# Nanobody design review: tubulin-specific chaperone A

The target is tubulin-specific chaperone A from Leotiomycetes.

Target sequence: MAPPTPLAIATSSVNRLIKEEASYHKELSSQEARLAKLQDSTQEDENAEYQLKQERTAIEETRAVFPPLRQRIEDALEKLKDQLEAGQANGASEAEITAATETIENAKLAVSKK

Starting nanobody (VHH), numbered sequentially along the chain: DVQLVESGGGLVQPGGSLRLSCAASGFTIEDYTMGWFRQAPGKEREFIGAIVPVVGLKFYAVSVKGRFTISRDNSKNTLYLQMNSLRPEDTAVYYCAAGRGARIRLEDIKYWGQGTLVTVSS

All structures and binding effects described here are computed, and none has been measured.

## 1. Variant R105D

With the starting design as the baseline, R105D lowers predicted affinity for the target. Arg105, in the binder's CDR3, forms a salt bridge with target Glu55 while lying close to the positive charge of target Arg34. Aspartate could in principle complement Arg34, but it is much shorter and would repel Glu55. The variant has no reliable modelled pose, so the importance of the salt bridge is an inference. The starting design remains the incumbent.

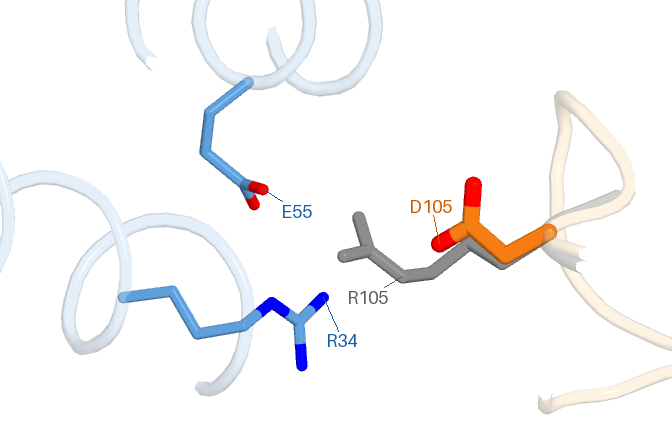
R105D is laid onto the earlier design's pose, with the old side chain in gray, the new one in orange and target Arg34 and Glu55 in blue. Only one of the repeated predictions is pictured each time, with dashes for its possible hydrogen bonds; the text follows the consensus of the predictions, so the two can differ.

## 2. Variant F59K

With F59K, the predicted affinity of the binder for the target falls. Phe59, in the binder's CDR2, rests against target Glu61. A lysine might pair with that glutamate, but the variant cannot be placed on the target with confidence. A broad ring lying against the glutamate's side chain is probably worth more here than a flexible opposite charge. Phe59 stays.

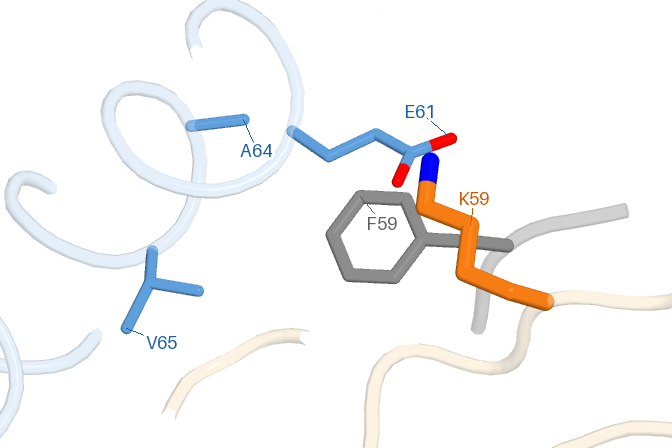
F59K is shown with target Glu61, Ala64 and Val65.

## 3. Variant F59M

Modelled binding after F59M is worse than that of the incumbent. Methionine keeps the position hydrophobic but gives up the flat, rigid ring that meets target Glu61. No dependable pose shows what it does instead. Taken with the lysine result, this suggests that shape matters at position 59 as well as nonpolar character, and the replacement is dropped.

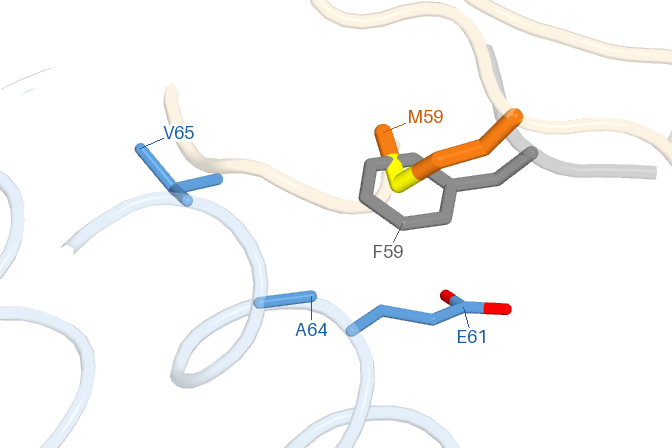
F59M appears beside target Glu61, Ala64 and Val65.

## 4. Variant R105F

The expected effect of R105F is that binding gets weaker. Phenylalanine removes the positive charge near target Arg34, but also the means of pairing with target Glu55. The variant's position on the target is uncertain. Relief of the repulsion apparently does not pay for the lost salt bridge, and Arg105 is retained.

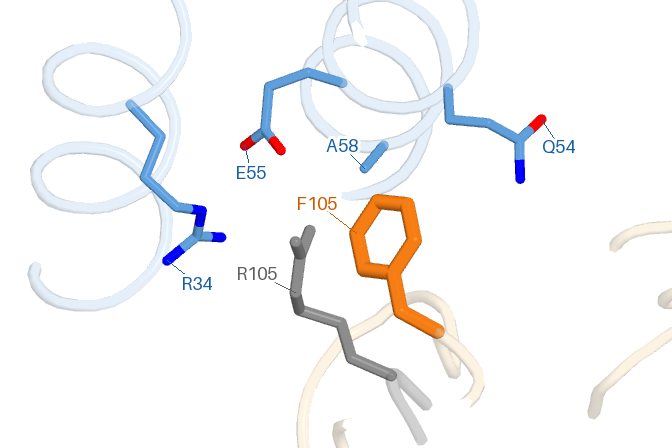
R105F is shown among target Arg34, Gln54, Glu55 and Ala58.

## 5. Variant L57N

Computed affinity after L57N stands below that of the incumbent. Leu57, in the binder's CDR2, covers target Ala64 and Val65, a small nonpolar patch on a helix. Asparagine is of similar size, but neither target side chain can hydrogen-bond to its amide. Loss of hydrophobic packing is the likely cause, although there is no trustworthy pose to confirm it. Leu57 stays.

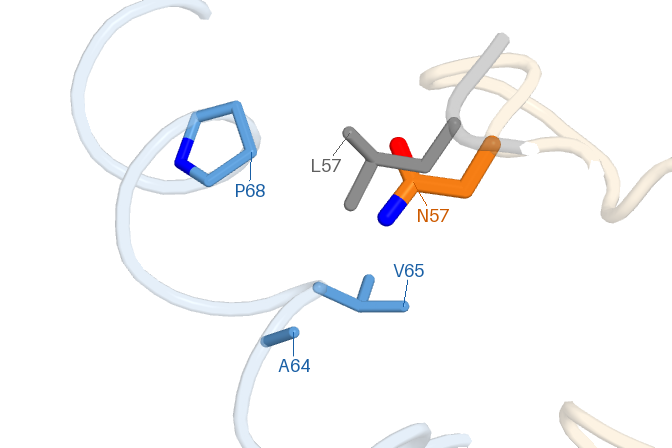
L57N is drawn with target Ala64, Val65 and Pro68.

## 6. Variant A102M

Against the incumbent, A102M lowers predicted affinity for the target. Ala102, in the binder's CDR3, sits against target Glu61 and Thr62 and makes a backbone hydrogen bond to target Glu27. The methionine variant yields no well-defined complex. A plausible reading is that the loop approaches the target too closely here to accommodate a longer side chain, and alanine is kept.

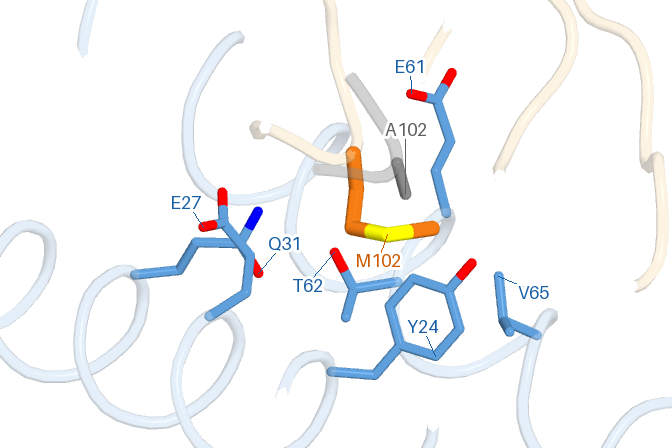
A102M is shown with target Tyr24, Glu27, Gln31, Glu61, Thr62 and Val65.

## 7. Variant R105W

With R105W, the binder's modelled affinity falls. Tryptophan offers a large ring that could in principle stack against target Arg34, but it cannot reproduce the salt bridge to target Glu55. No reliable pose emerges. As with phenylalanine, aromatic surface seems a poor substitute for arginine's charged tip, and the starting design is still the incumbent.

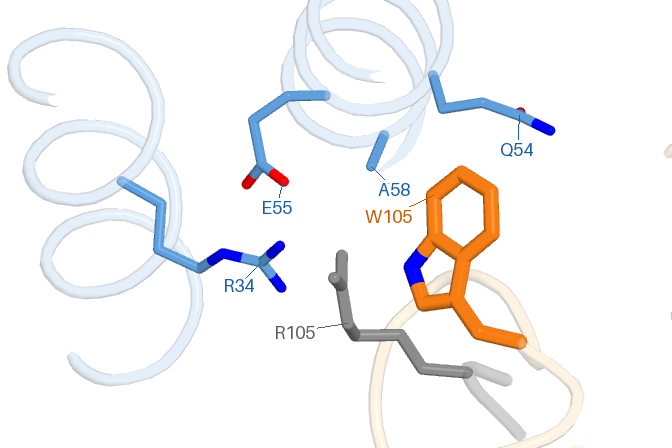
R105W appears with target Arg34, Gln54, Glu55 and Ala58.

## 8. Variant V54I/R103N

Predicted binding after V54I/R103N is better than that of the incumbent. In the binder's CDR2, Val54 only grazes target Leu17 and Arg72, whereas the slightly larger Ile54 settles against target Arg16 and Leu17. In CDR3, Arg103 forms a salt bridge with target Glu61. Asn103 trades this for hydrogen bonds to target Gln31, Glu61 and Thr62, a backbone hydrogen bond to Glu27 and contact with Ala58. The binder's neighbouring Ala102 also gains contact with target Tyr24.

Fuller nonpolar packing at position 54 and a closer fit of CDR3 could both contribute, and neither replacement can be credited alone. Both are carried forward in the new incumbent.

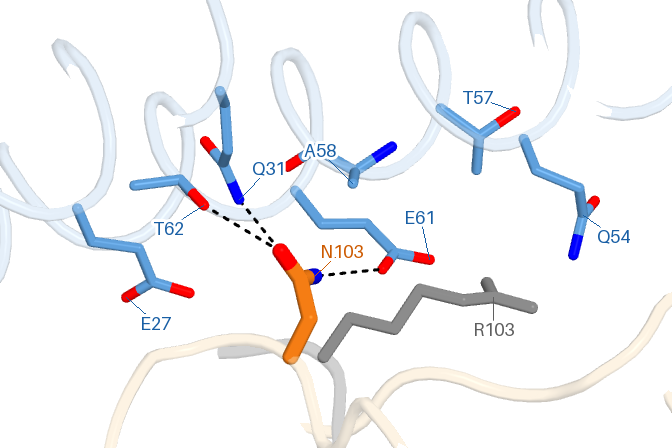
R103N is shown with target residues including Glu27, Gln31, Ala58, Glu61 and Thr62.

## 9. Variant N103Y/L106E

The expected effect of N103Y/L106E is that binding gets neither appreciably stronger nor weaker. Tyr103 keeps the backbone hydrogen bond to target Glu27 and the contact with Ala58. It gives up asparagine's hydrogen bonds to target Gln31, Glu61 and Thr62, and instead reaches Gln54, with which it both packs and hydrogen-bonds. The binder's Phe59 gains contact with target Ala64.

Position 106, also in CDR3, has no consistent contact with the target as either leucine or glutamate. The gains and losses at 103 may cancel, or the new charge at 106 may act indirectly. The incumbent is unchanged.

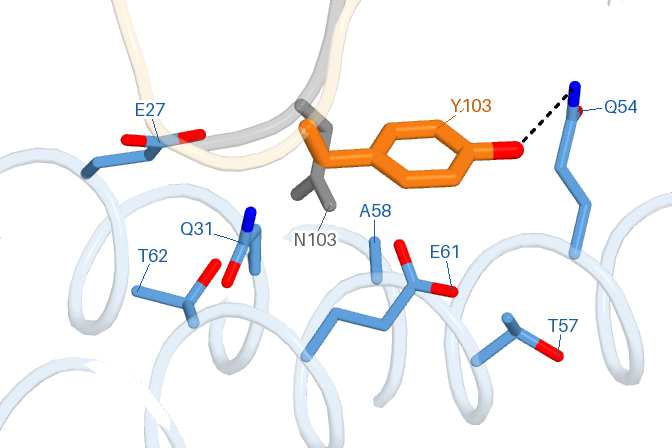
N103Y is drawn with target residues including Glu27, Gln31, Gln54, Ala58 and Glu61.

## 10. Variant E30R/F59D

Computed affinity after E30R/F59D stands far below that of the incumbent. Glu30, in the binder's CDR1, lies just within reach of target Arg16, and Phe59 rests on target Glu61. Each replacement would bring like charges together, arginine near Arg16 and aspartate near Glu61, and F59D also removes the ring. The variant has no credible pose, and the loss cannot be apportioned between the two replacements. Neither is kept.

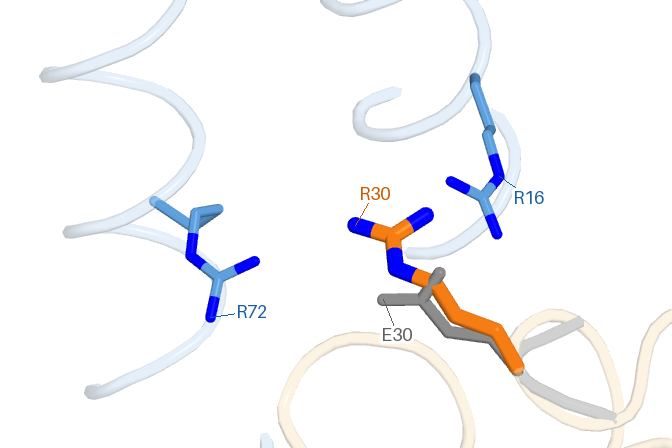
E30R is laid onto the earlier design's pose beside target Arg16 and Arg72.

## 11. Variant A102Y/N103H

With the incumbent as the baseline, A102Y/N103H sharply lowers predicted affinity. The binder's Ala102 fits against target Tyr24 and Thr62, Asn103 hydrogen-bonds to target Gln31, Glu61 and Thr62, and both make backbone hydrogen bonds to Glu27. The variant cannot be positioned reliably. Crowding at 102 would agree with the methionine result, but this pair alone does not separate the tyrosine's effect from the histidine's. The incumbent stands.

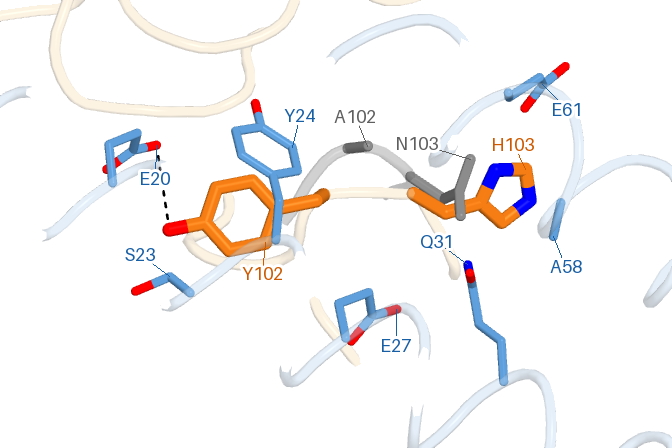
A102Y/N103H is shown with target residues including Tyr24, Glu27, Gln31, Ala58 and Glu61.

## 12. Variant E30D

With E30D, the predicted affinity of the binder for the target rises. Where Glu30 makes only marginal contact with target Arg16, Asp30 forms both a salt bridge and a backbone hydrogen bond with it. The binder's Pro53 loses its contact with target Glu20, at an apparently tolerable cost. Since the charge is unchanged, the gain probably comes from geometry, with the shorter side chain holding its carboxylate where Arg16 can meet it. E30D joins V54I/R103N in the incumbent.

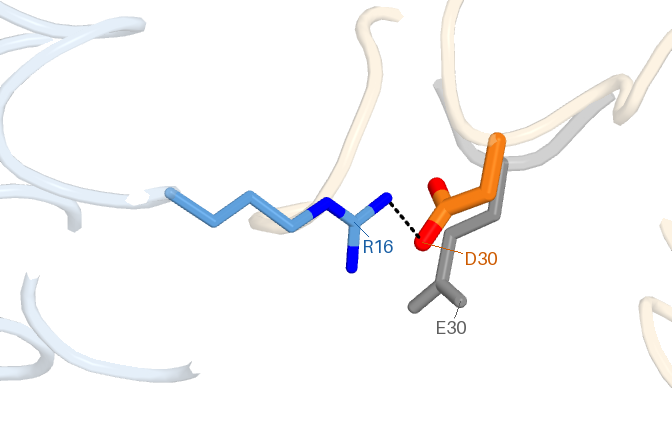
E30D is shown beside target Arg16.

## 13. Variant N103Y

Modelled binding after N103Y is better than that of the incumbent. In this background, Asn103 touches target Ala58, hydrogen-bonds to Glu61 and makes the backbone hydrogen bond to Glu27. Tyr103 preserves the backbone bond and, in place of the bond to Glu61, lies across target Gln54, Ala58 and Glu61. The binder's Phe59 again picks up target Ala64.

Broader packing along the helix plausibly explains the gain. The earlier N103Y/L106E variant had glutamate at both 30 and 106, so either difference could account for its neutral result. Tyr103 is carried forward.

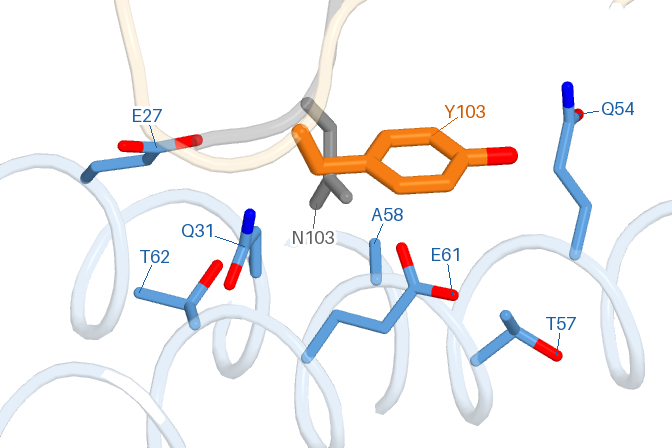
N103Y appears with target residues including Glu27, Gln54, Ala58 and Glu61.

## 14. Variant A102Y

The expected effect of A102Y is that binding gets much weaker. Made alone, this replacement shows that tyrosine at 102 is enough to cause a large predicted loss. No dependable pose is available, but a ring probably cannot fit where alanine's methyl group meets target Tyr24 and Thr62 without pulling the backbone away from target Glu27. Ala102 stays.

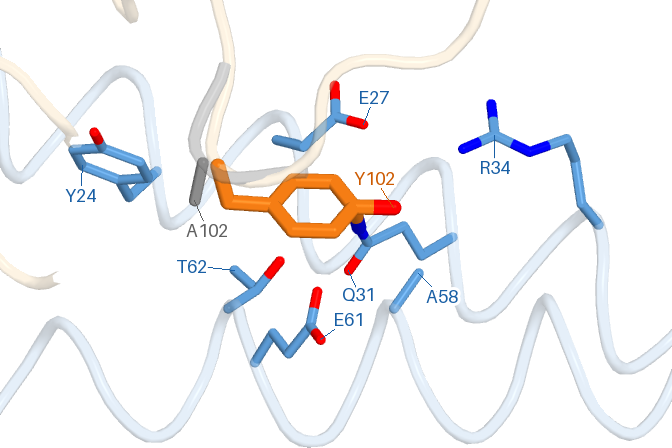
A102Y is drawn with target residues including Tyr24, Glu27, Glu61 and Thr62.

## 15. Variant R105K

Computed affinity after R105K stands below that of the incumbent. Lysine keeps both the salt bridge to target Glu55 and the proximity to target Arg34, so the local contacts do not explain the decline. Elsewhere, the binder's Phe59 loses contact with target Ala64, which may reflect a small shift in how the binder sits. Positive charge alone appears insufficient at 105, and arginine is retained.

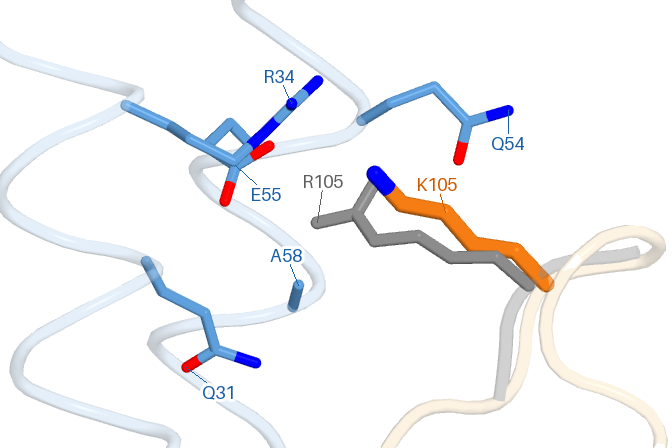
R105K is shown with target Gln31, Arg34, Gln54, Glu55 and Ala58.

## 16. Variant Y103H

Relative to the incumbent, Y103H keeps predicted affinity roughly at baseline. His103 retains the backbone hydrogen bond to target Glu27 and the contact with Ala58, and exchanges packing against Gln54 and Glu61 for a hydrogen bond to Glu61. The binder's Phe59 loses target Ala64 here too, so that loss need not carry a net penalty. The smaller ring's polar contact may make up for its reduced packing. Tyr103 remains in place.

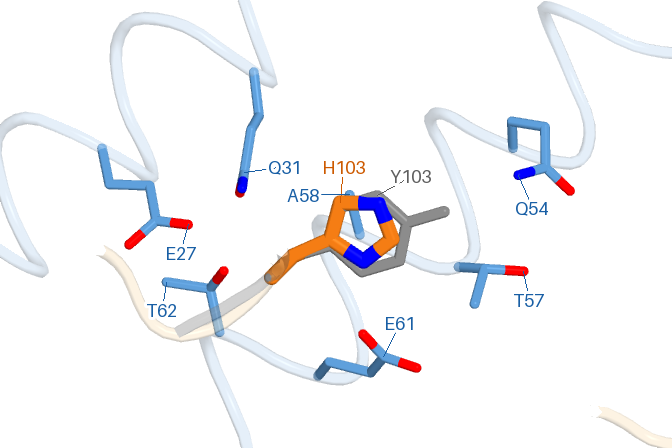
Y103H appears with target residues including Glu27, Gln54, Ala58 and Glu61.

## 17. Variant D31T

With D31T, the binder's predicted affinity stays about where it was. Asp31, in CDR1, forms a salt bridge with target Arg16, whereas Thr31 makes no lasting contact with the target. That bridge seems to add little, perhaps because the binder's Asp30 already engages the same arginine. The incumbent keeps Asp31.

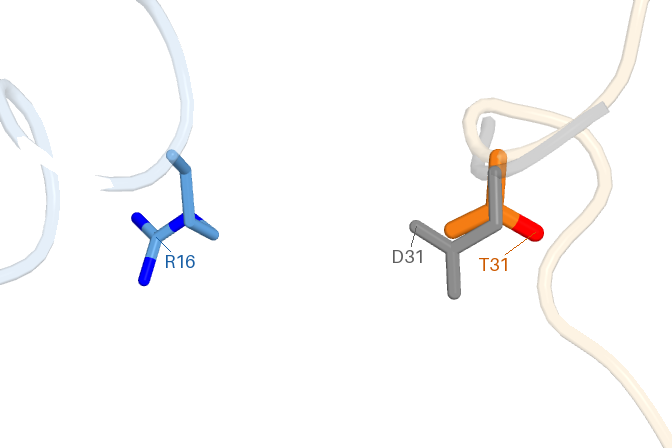
D31T is shown beside target Arg16.

## The final design

The best design overall is variant 13, which carries E30D/V54I/R103Y relative to the start. It is predicted to bind far better than the starting design, and its interface is modelled with confidence.

Final sequence: DVQLVESGGGLVQPGGSLRLSCAASGFTIDDYTMGWFRQAPGKEREFIGAIVPIVGLKFYAVSVKGRFTISRDNSKNTLYLQMNSLRPEDTAVYYCAAGRGAYIRLEDIKYWGQGTLVTVSS

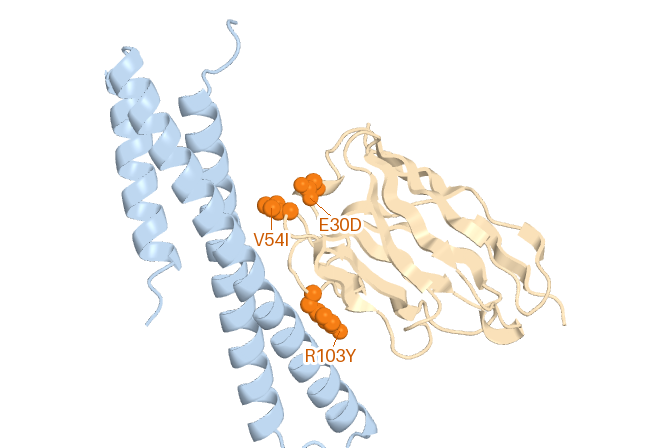
The whole final complex is shown with the target in pale blue, the binder in pale orange and the side chains that differ from the start as orange spheres.

## What this target wants from a binder

In CDR1, the predictions favor a short acidic side chain at position 30 to engage target Arg16, while position 31 tolerates threonine in place of its acid. In CDR2, they favor a nonpolar face: Ile54 against target Arg16, Leu17 and Glu20, Leu57 against Ala64 and Val65, and the Phe59 ring against Glu61 and Ala64. Support for Ile54 comes only from a paired replacement, and the binder's Val55, which covers target Pro68 and Leu69, is untested.

In CDR3, the predictions favor a small residue at 102, where alanine fits against target Tyr24 and Thr62, along with backbone hydrogen bonds from 102 and 103 to target Glu27. Position 103 does best with a polar ring over target Ala58 and Glu61, tyrosine and histidine being about equal. At 105, arginine paired with target Glu55 outranks every alternative tried, despite the nearby target Arg34.

The replacements to avoid, on these predictions, are bulk at 102, a polar side chain at 57, loss of the ring at 59 and exchange of Arg105, even for lysine. The largest predicted losses accompany tyrosine at 102 and the paired introduction of like charges facing target Arg16 and Glu61.